# Nanobody substitutions against 2-amino-thiazoline-4-carboxylic acid hydrolase

The target, this hydrolase from Pseudomonadota: MAASSPAGKDIEVTQQGHDKELPTLTRRRIQAEVIGPIYAEMVAAIGEEKAQAILDAAIRKAAVAEGKHFAALAPGGVTSMADFIKLYDLWTHDGALEIEVLEASDTTFNFDVTRCRYAESYREMGLGQIGHLMSCNRDGTFCQGYDPNIQLDRKQTIMAGAPRCTFRYSYKSEAE

The starting nanobody binder, numbered sequentially like the target: EVQLVESGGGLVQAGGSLRLSCVASGITIKTPNFAWYRQPPGNERDWVATILFGGTEYADSVKGRFTVSRDNAKNTLYLQMNSLEPEDTATYYCWDINRDIWGQGTLVTVSS

This is the structural model for those sequences.
Amino acid sequence: MAASSPAGKDIEVTQQGHDKELPTLTRRRIQAEVIGPIYAEMVAAIGEEKAQAILDAAIRKAAVAEGKHFAALAPGGVTSMADFIKLYDLWTHDGALEIEVLEASDTTFNFDVTRCRYAESYREMGLGQIGHLMSCNRDGTFCQGYDPNIQLDRKQTIMAGAPRCTFRYSYKSEAE
Amino acid sequence: EVQLVESGGGLVQAGGSLRLSCVASGITIKTPNFAWYRQPPGNERDWVATILFGGTEYADSVKGRFTVSRDNAKNTLYLQMNSLEPEDTATYYCWDINRDIWGQGTLVTVSS
């Protein structure tokens, strides 16, 4: 057990634990079923602007924590762009994201998303208005926890109505 | 009944400006994820911009020239279009992404 505070089971993830974990799309749907009513109550109590600010902050903190969790599971305790690329299956699994890879290297992971089932699910649930907060805002923030040298530049998203998401991940090396 | 009604279209010379309005009824625009789309004559609808919590996303073709805003008191979404070019000629629609509700559109014609 490599983690100092073992909540997950490293050995199960590396062996058979993955088969028993819920796919990320399913997890997001379950989370959304609870978040939706909570958000509605926050809007009623404190208004939409404050409700969205609280939700955004909470989800970003959760994304950082998730990133730290996976960094602790990294082979040898060292993260890399190559390992991050492999880890990205968590979000693309079972076609939850359909992607077109433009470049993948030790310093670059550029791809476009041509279909996003997270966006589809949130819209079907009537929660599209907070879908960007619940999912898209996690992507760069996850990296803050996983490996802060990995930076995301994403100028458009399907969640926001664009025809595709334009993911541009780069590894920011130390300056002299 | 939920409705989105665009207005403000017209004929304008290249380099000119227009401001489009989208007035919502039966729903509120203070929630995010309202978008502008456009359909050039004989072509598919193209995404233009979307207002989100914390910011707005723009298509590359309009970035720096177009600005989305909203007035929650008037339940109205705006598209300010500056430095218009003939290729901006299209019918412009506002779109409630989450409910998949479109307005009727407003025609913008940019002459050279």

Every structure and binding outcome here is a computational prediction, not an assay result.

## Phe53→Lys + Asn98→Tyr

Q: The binder's Phe53, in CDR2, rests against target Gln52, Ala53, Asp56 and Leu133. Its Asn98, in CDR3, contacts target Gly128 and Gln129, hydrogen-bonding to the latter's backbone. What do lysine and tyrosine do here?

A: Predicted binding is greatly reduced, and the mutant has no reliable placement. Lysine may cover the helical patch poorly, or tyrosine may crowd the target's loop.

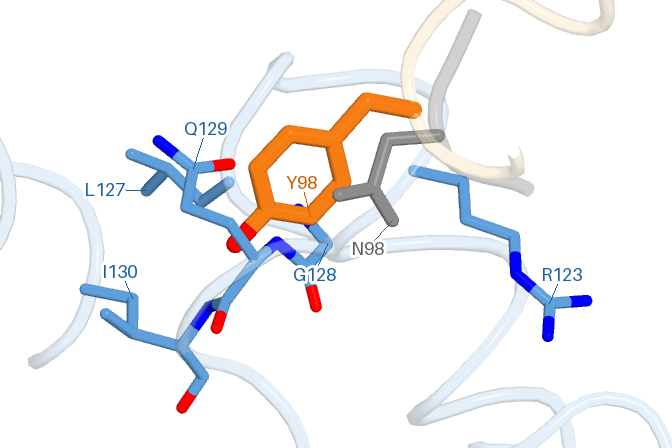
Asn98→Tyr overlaid on the earlier pose near target Gly128 and Gln129, with the old side chain gray, the new orange and target residues blue. Only one of the repeated predictions is pictured each time, with dashes for its possible hydrogen bonds; a bond that most other predictions lack is treated as absent in the text.

## Thr50→Ile + Glu57→Ser

Q: In CDR2, Thr50 hydrogen-bonds to the backbone of target Ala160. Glu57 touches target Gln156 and hydrogen-bonds to His132 and Thr157, including the latter's backbone. Can isoleucine and serine stand in?

A: Predicted affinity falls sharply, leaving the binding mode unresolved. Isoleucine lacks threonine's hydroxyl, and serine is probably too short to reach glutamate's partners.

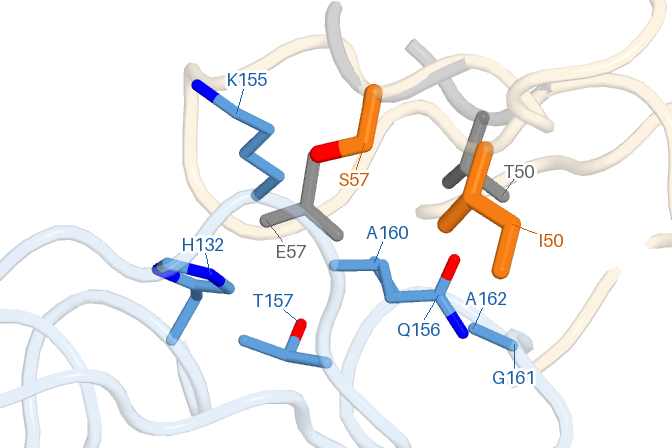
Thr50→Ile + Glu57→Ser overlaid on the earlier pose near target His132, Thr157 and Ala160.

## Phe53→His + Glu57→Asn

Q: Histidine keeps a ring where Phe53 meets target Leu133, and asparagine stays polar where Glu57 bonds to target Thr157. Is that resemblance enough?

A: The mutant is predicted to bind far more weakly, with no dependable geometry. Histidine's polarity or asparagine's shorter reach could be responsible.

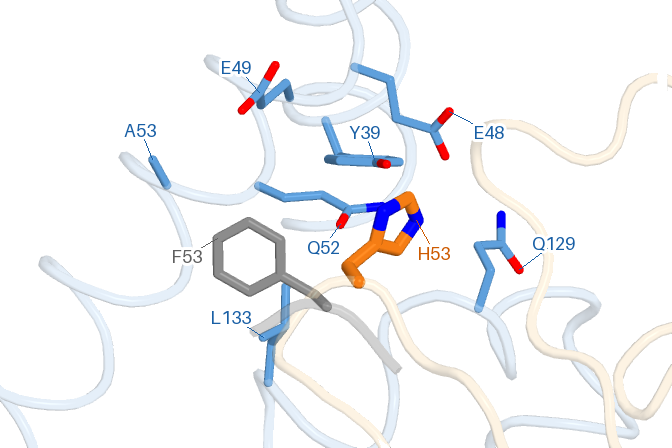
Phe53→His overlaid on the earlier pose near target Gln52, Ala53 and Leu133.

## Gly55→Glu

Q: Gly55, in CDR2, makes no lasting contact with the target. What happens when it gains an acidic side chain?

A: This is expected to hurt badly, and no clear pose emerges. Contacts do not explain it; perhaps the loop needs a backbone conformation that glycine adopts easily.

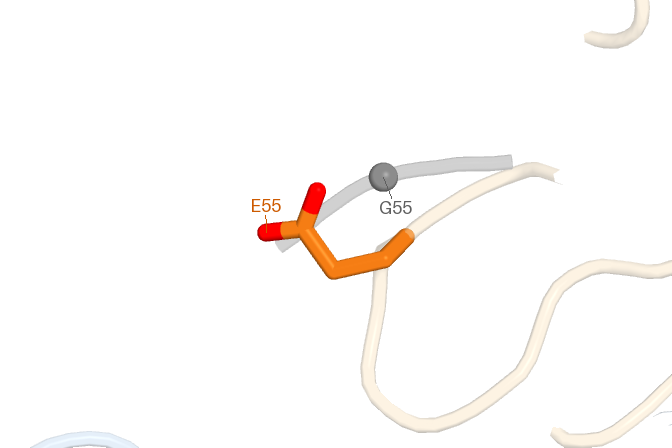
Gly55→Glu overlaid on the earlier pose, with no target residue close enough to draw.

## Lys30→Leu + Phe53→Trp

Q: Lys30, in CDR1, has no steady partner, while Phe53 lies against target Ala53 and Leu133. How do leucine and a larger ring fare?

A: The pair is computed to be strongly unfavorable, and its docking is uncertain. Tryptophan may be too bulky, though losing the lysine could also matter.

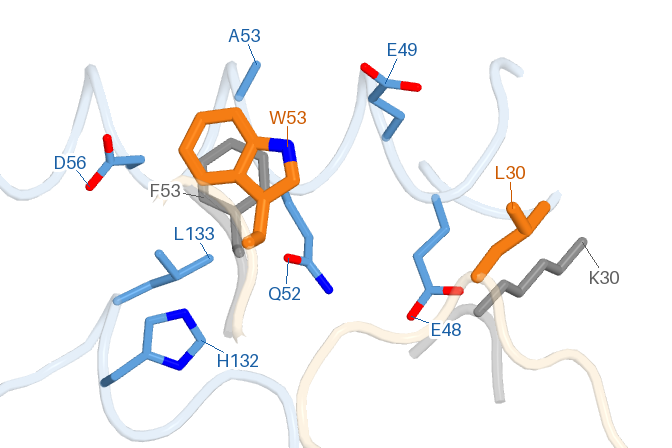
Lys30→Leu + Phe53→Trp near target Glu49, Gln52, Ala53 and Leu133.

## Lys30→Arg + Ile97→Leu

Q: Lys30 again starts without a steady partner, and Ile97, in CDR3, touches target Ala160. Do two conservative substitutions register?

A: Predicted binding is improved, and this mutant replaces the starting design as the incumbent. Arg30 grazes target Glu49, Leu97 keeps the Ala160 contact, and Glu57 now also meets target Lys155. Arginine's reach toward an acid or leucine's different branching may help, but neither is tested alone.

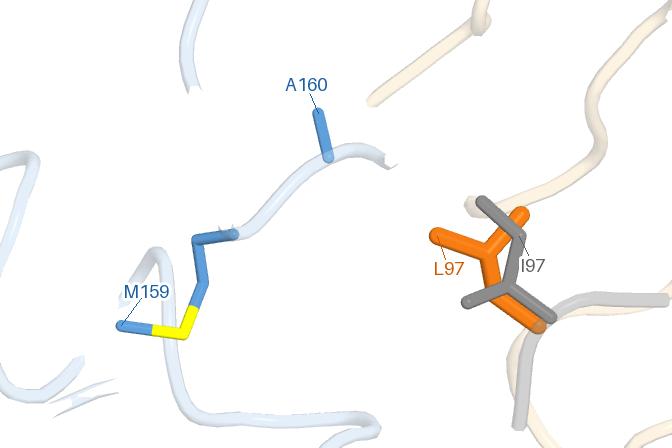
Ile97→Leu beside target Met159 and Ala160, with the old binder overlaid on the new pose.

## Thr31→Lys + Glu57→Asp

Q: Thr31, in CDR1, touches target Glu48, and Glu57 bonds to target His132 and Thr157. What comes of adding a positive charge and shortening the acid?

A: Predicted affinity drops far below the incumbent's, and the complex cannot be modelled reliably. Aspartate preserves the charge, so reach may be what matters at 57, although the lysine could share the blame.

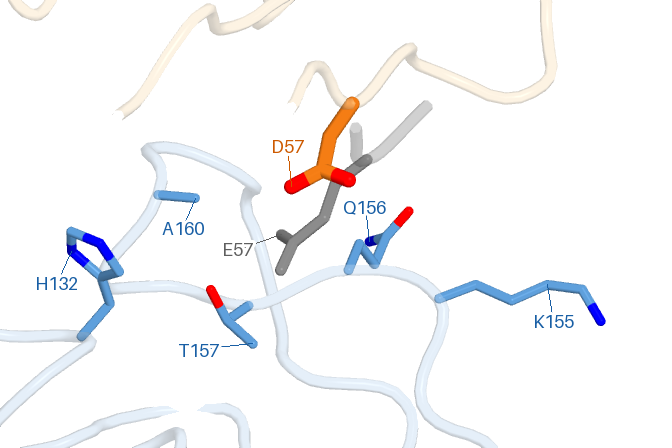
Glu57→Asp near target His132, Lys155 and Thr157.

## Asn98→Ser

Q: In the incumbent, Asn98 leans on target Gln129. Does a smaller polar residue change things?

A: Predicted binding is essentially unchanged, so the incumbent stays. Ser98 still touches Gln129, while Glu57 loses its contact with target Lys155. Asparagine's amide appears dispensable.

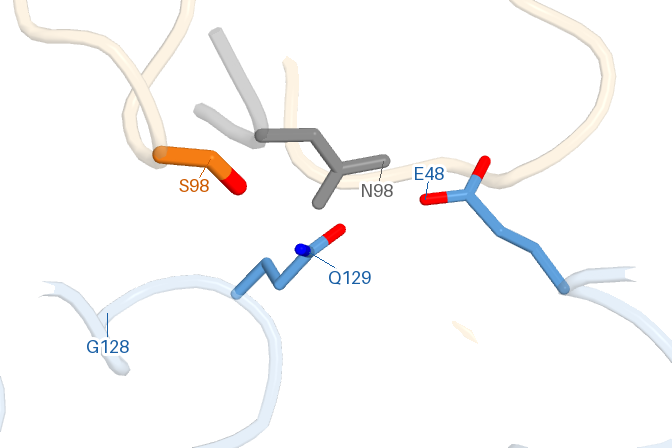
Asn98→Ser near target Gly128 and Gln129.

## Phe53→Ile + Glu57→Trp

Q: Phe53 covers the target's helical patch, and Glu57 lies along target Lys155 to Thr157. Can both sites take other hydrophobic residues?

A: The combination is expected to hurt severely and yields no trustworthy pose. Isoleucine gives up the flat ring, and tryptophan probably cannot reproduce glutamate's hydrogen bonds.

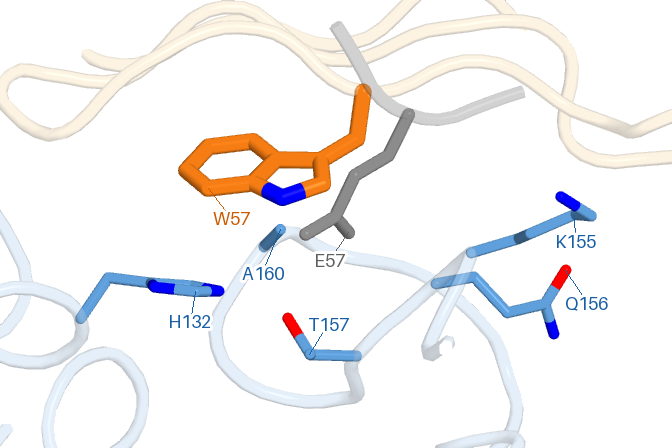
Glu57→Trp near target His132, Gln156 and Thr157.

## Thr31→Arg + Tyr58→Leu

Q: Thr31 sits against target Glu48, and Tyr58, in CDR2, only brushes target Lys155 and Gln156. What do arginine and leucine bring?

A: Predicted affinity holds about level, and neither is kept. Arg31 forms a salt bridge with Glu48 and touches target Gln129, while Leu58 remains peripheral. The ion pair may only repay the cost of displacing water.

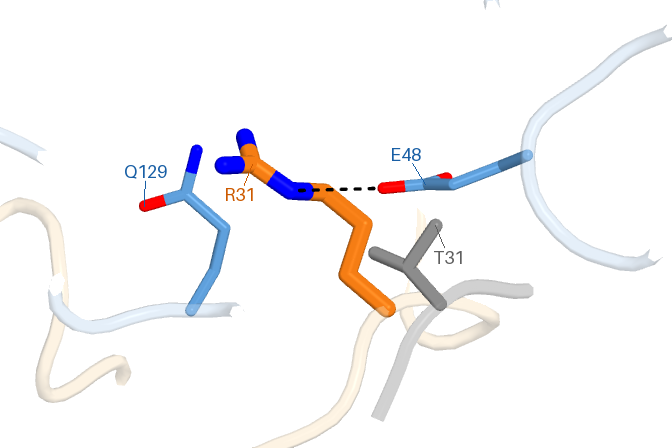
Thr31→Arg near target Glu48 and Gln129, with the old binder overlaid on the new pose.

## Asn33→Arg + Tyr58→Arg

Q: Asn33, in CDR1, hydrogen-bonds to the backbone of target Gln129, and Tyr58 skims target Lys155 and Gln156. How are two arginines received?

A: The pair is computed to be roughly neutral, and the incumbent stands. Arg33 trades the hydrogen bond for packing against Gln129, which Asn98 stops touching. Arg58 stays marginal, suggesting that this side chain contributes little.

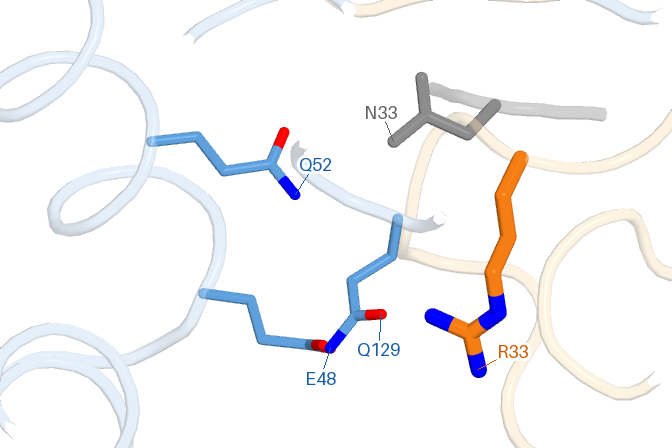
Asn33→Arg near target Glu48, Gln52 and Gln129.

## Leu52→Trp + Phe53→Trp

Q: Leu52, in CDR2, nestles against target His132 and Ala160, next to Phe53 on target Leu133. What does enlarging both do?

A: Predicted binding is much reduced, with no settled arrangement. Two adjacent indole rings likely exceed the available room.

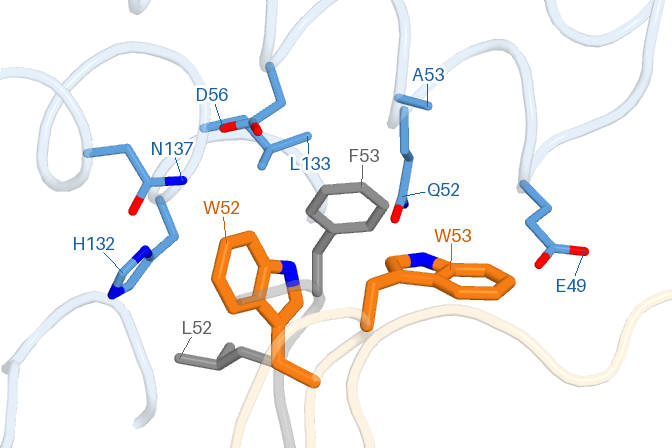
Leu52→Trp + Phe53→Trp overlaid on the earlier pose near target Asp56, His132 and Leu133.

## Glu57→Thr + Asn98→His

Q: Glu57 bridges target His132 and Thr157, and Asn98 touches target Gln129. Will other hydrogen-bonding residues serve?

A: This mutant is predicted to bind much more weakly, and its position is uncertain. Threonine, like serine, asparagine and aspartate, may fall short at 57; histidine's share is unknown.

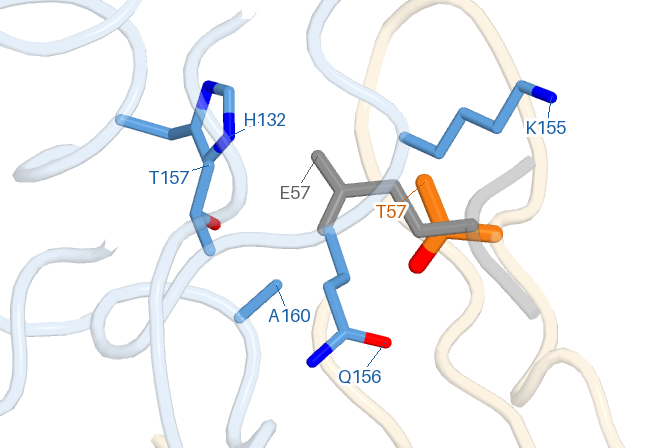
Glu57→Thr near target His132, Gln156 and Thr157.

## Glu57→Phe + Asn98→Gln

Q: Phenylalanine replaces Glu57's polar link to target His132 and Thr157, while glutamine lengthens residue 98 beside target Gln129. Where does the balance lie?

A: Predicted affinity falls, though less drastically. Phe57 touches only target Ala160, while Gln98 hydrogen-bonds to the backbones of target Gly126 and Gln129. Those bonds apparently do not offset the network lost at 57.

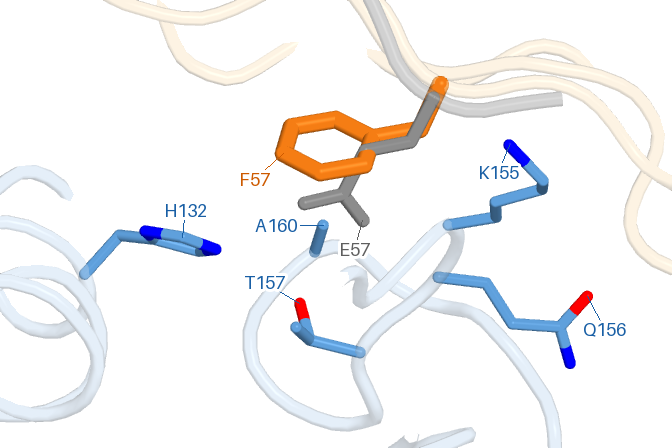
Glu57→Phe near target His132, Thr157 and Ala160.

## Phe34→His

Q: Phe34, in CDR1, has no stable contact with the target. Does a more polar ring matter?

A: It is expected to help, and the mutant becomes the incumbent. His34 makes no steady contact either, but Pro32 gains target Gln129, Asn98 loses it, and Leu97 shifts from target Ala160 to Gly161. Direct contacts offer no explanation; histidine may subtly reposition the binder's loops.

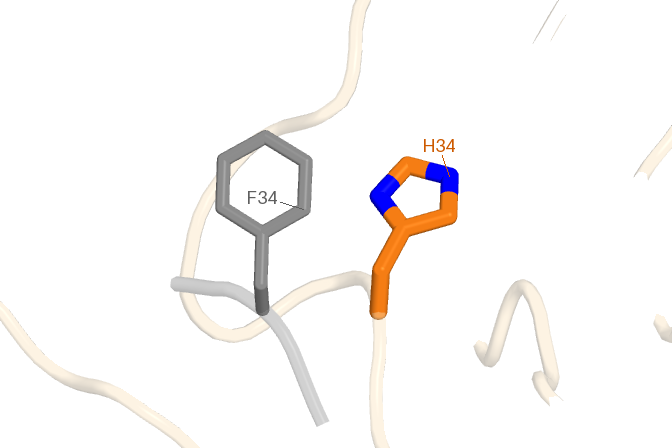
Phe34→His, with no target residue close enough to draw.

## Gly54→Asp + Glu57→Gln

Q: Gly54, in CDR2, has no regular partner, and Glu57 bonds to target His132 and Thr157. What follows from adding an acid at 54 and removing one at 57?

A: The mutant is predicted to bind more tightly and becomes the incumbent. Asp54 forms a salt bridge with target Arg60 and a hydrogen bond with Asn137, despite the like charge of target Asp56 nearby. Gln57 loses the His132 bond but keeps those to Thr157, plausibly because it matches glutamate's length.

Elsewhere, Tyr58's backbone bonds to target Gln156, Thr31 touches target Glu48, Leu97 returns to Ala160, and Pro32 leaves Gln129. Neither substitution can claim the gain alone.

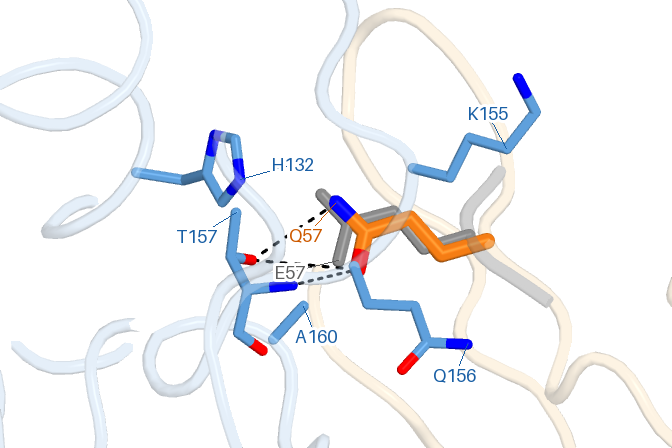
Glu57→Gln near target Lys155, Gln156 and Thr157.

## What the target asks of a binder

The best design carries Lys30→Arg + Phe34→His + Gly54→Asp + Glu57→Gln + Ile97→Leu. It is predicted to bind far more tightly than the starting nanobody, with a confidently modelled interface.

Its sequence: EVQLVESGGGLVQAGGSLRLSCVASGITIRTPNHAWYRQPPGNERDWVATILFDGTQYADSVKGRFTVSRDNAKNTLYLQMNSLEPEDTATYYCWDLNRDIWGQGTLVTVSS

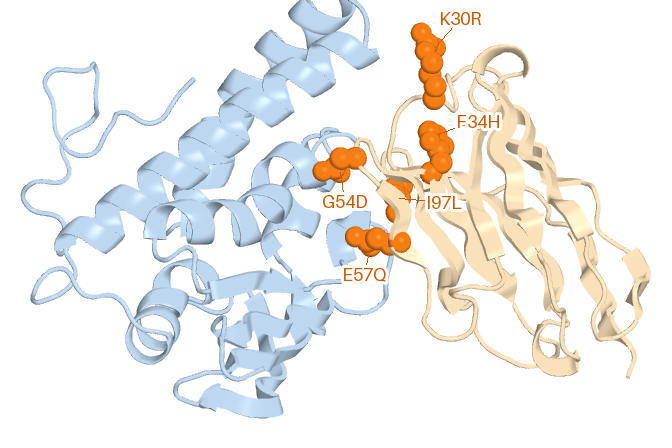
The final complex, with the target pale blue, the binder pale orange and side chains that differ from the start as orange spheres.

The predictions favor an interface centered on CDR2. Phe53 covers the helical patch around target Ala53 and Leu133, Leu52 meets target His132, and Thr50 bonds to the backbone of target Ala160. Position 57 appears to need the length and polar tip of glutamate or glutamine to reach target Thr157, and an acid at 54 complements target Arg60.

Framework Trp47 and Tyr37, never varied, hold the target loop around Gly161. Leu97 supplies a nonpolar contact with target Ala160, while Asn33 and Asn98 bond to the target backbone near Gly128. Arg30 and His34 belong to the favored design despite little direct contact, and positions 31, 33, 58 and 98 tolerate some variation.

The predictions argue against glutamate in place of Gly55, short or aromatic residues at 57, extra bulk at 52, and any tested replacement of Phe53. Only the first is shown by a single substitution; the others rest on paired changes.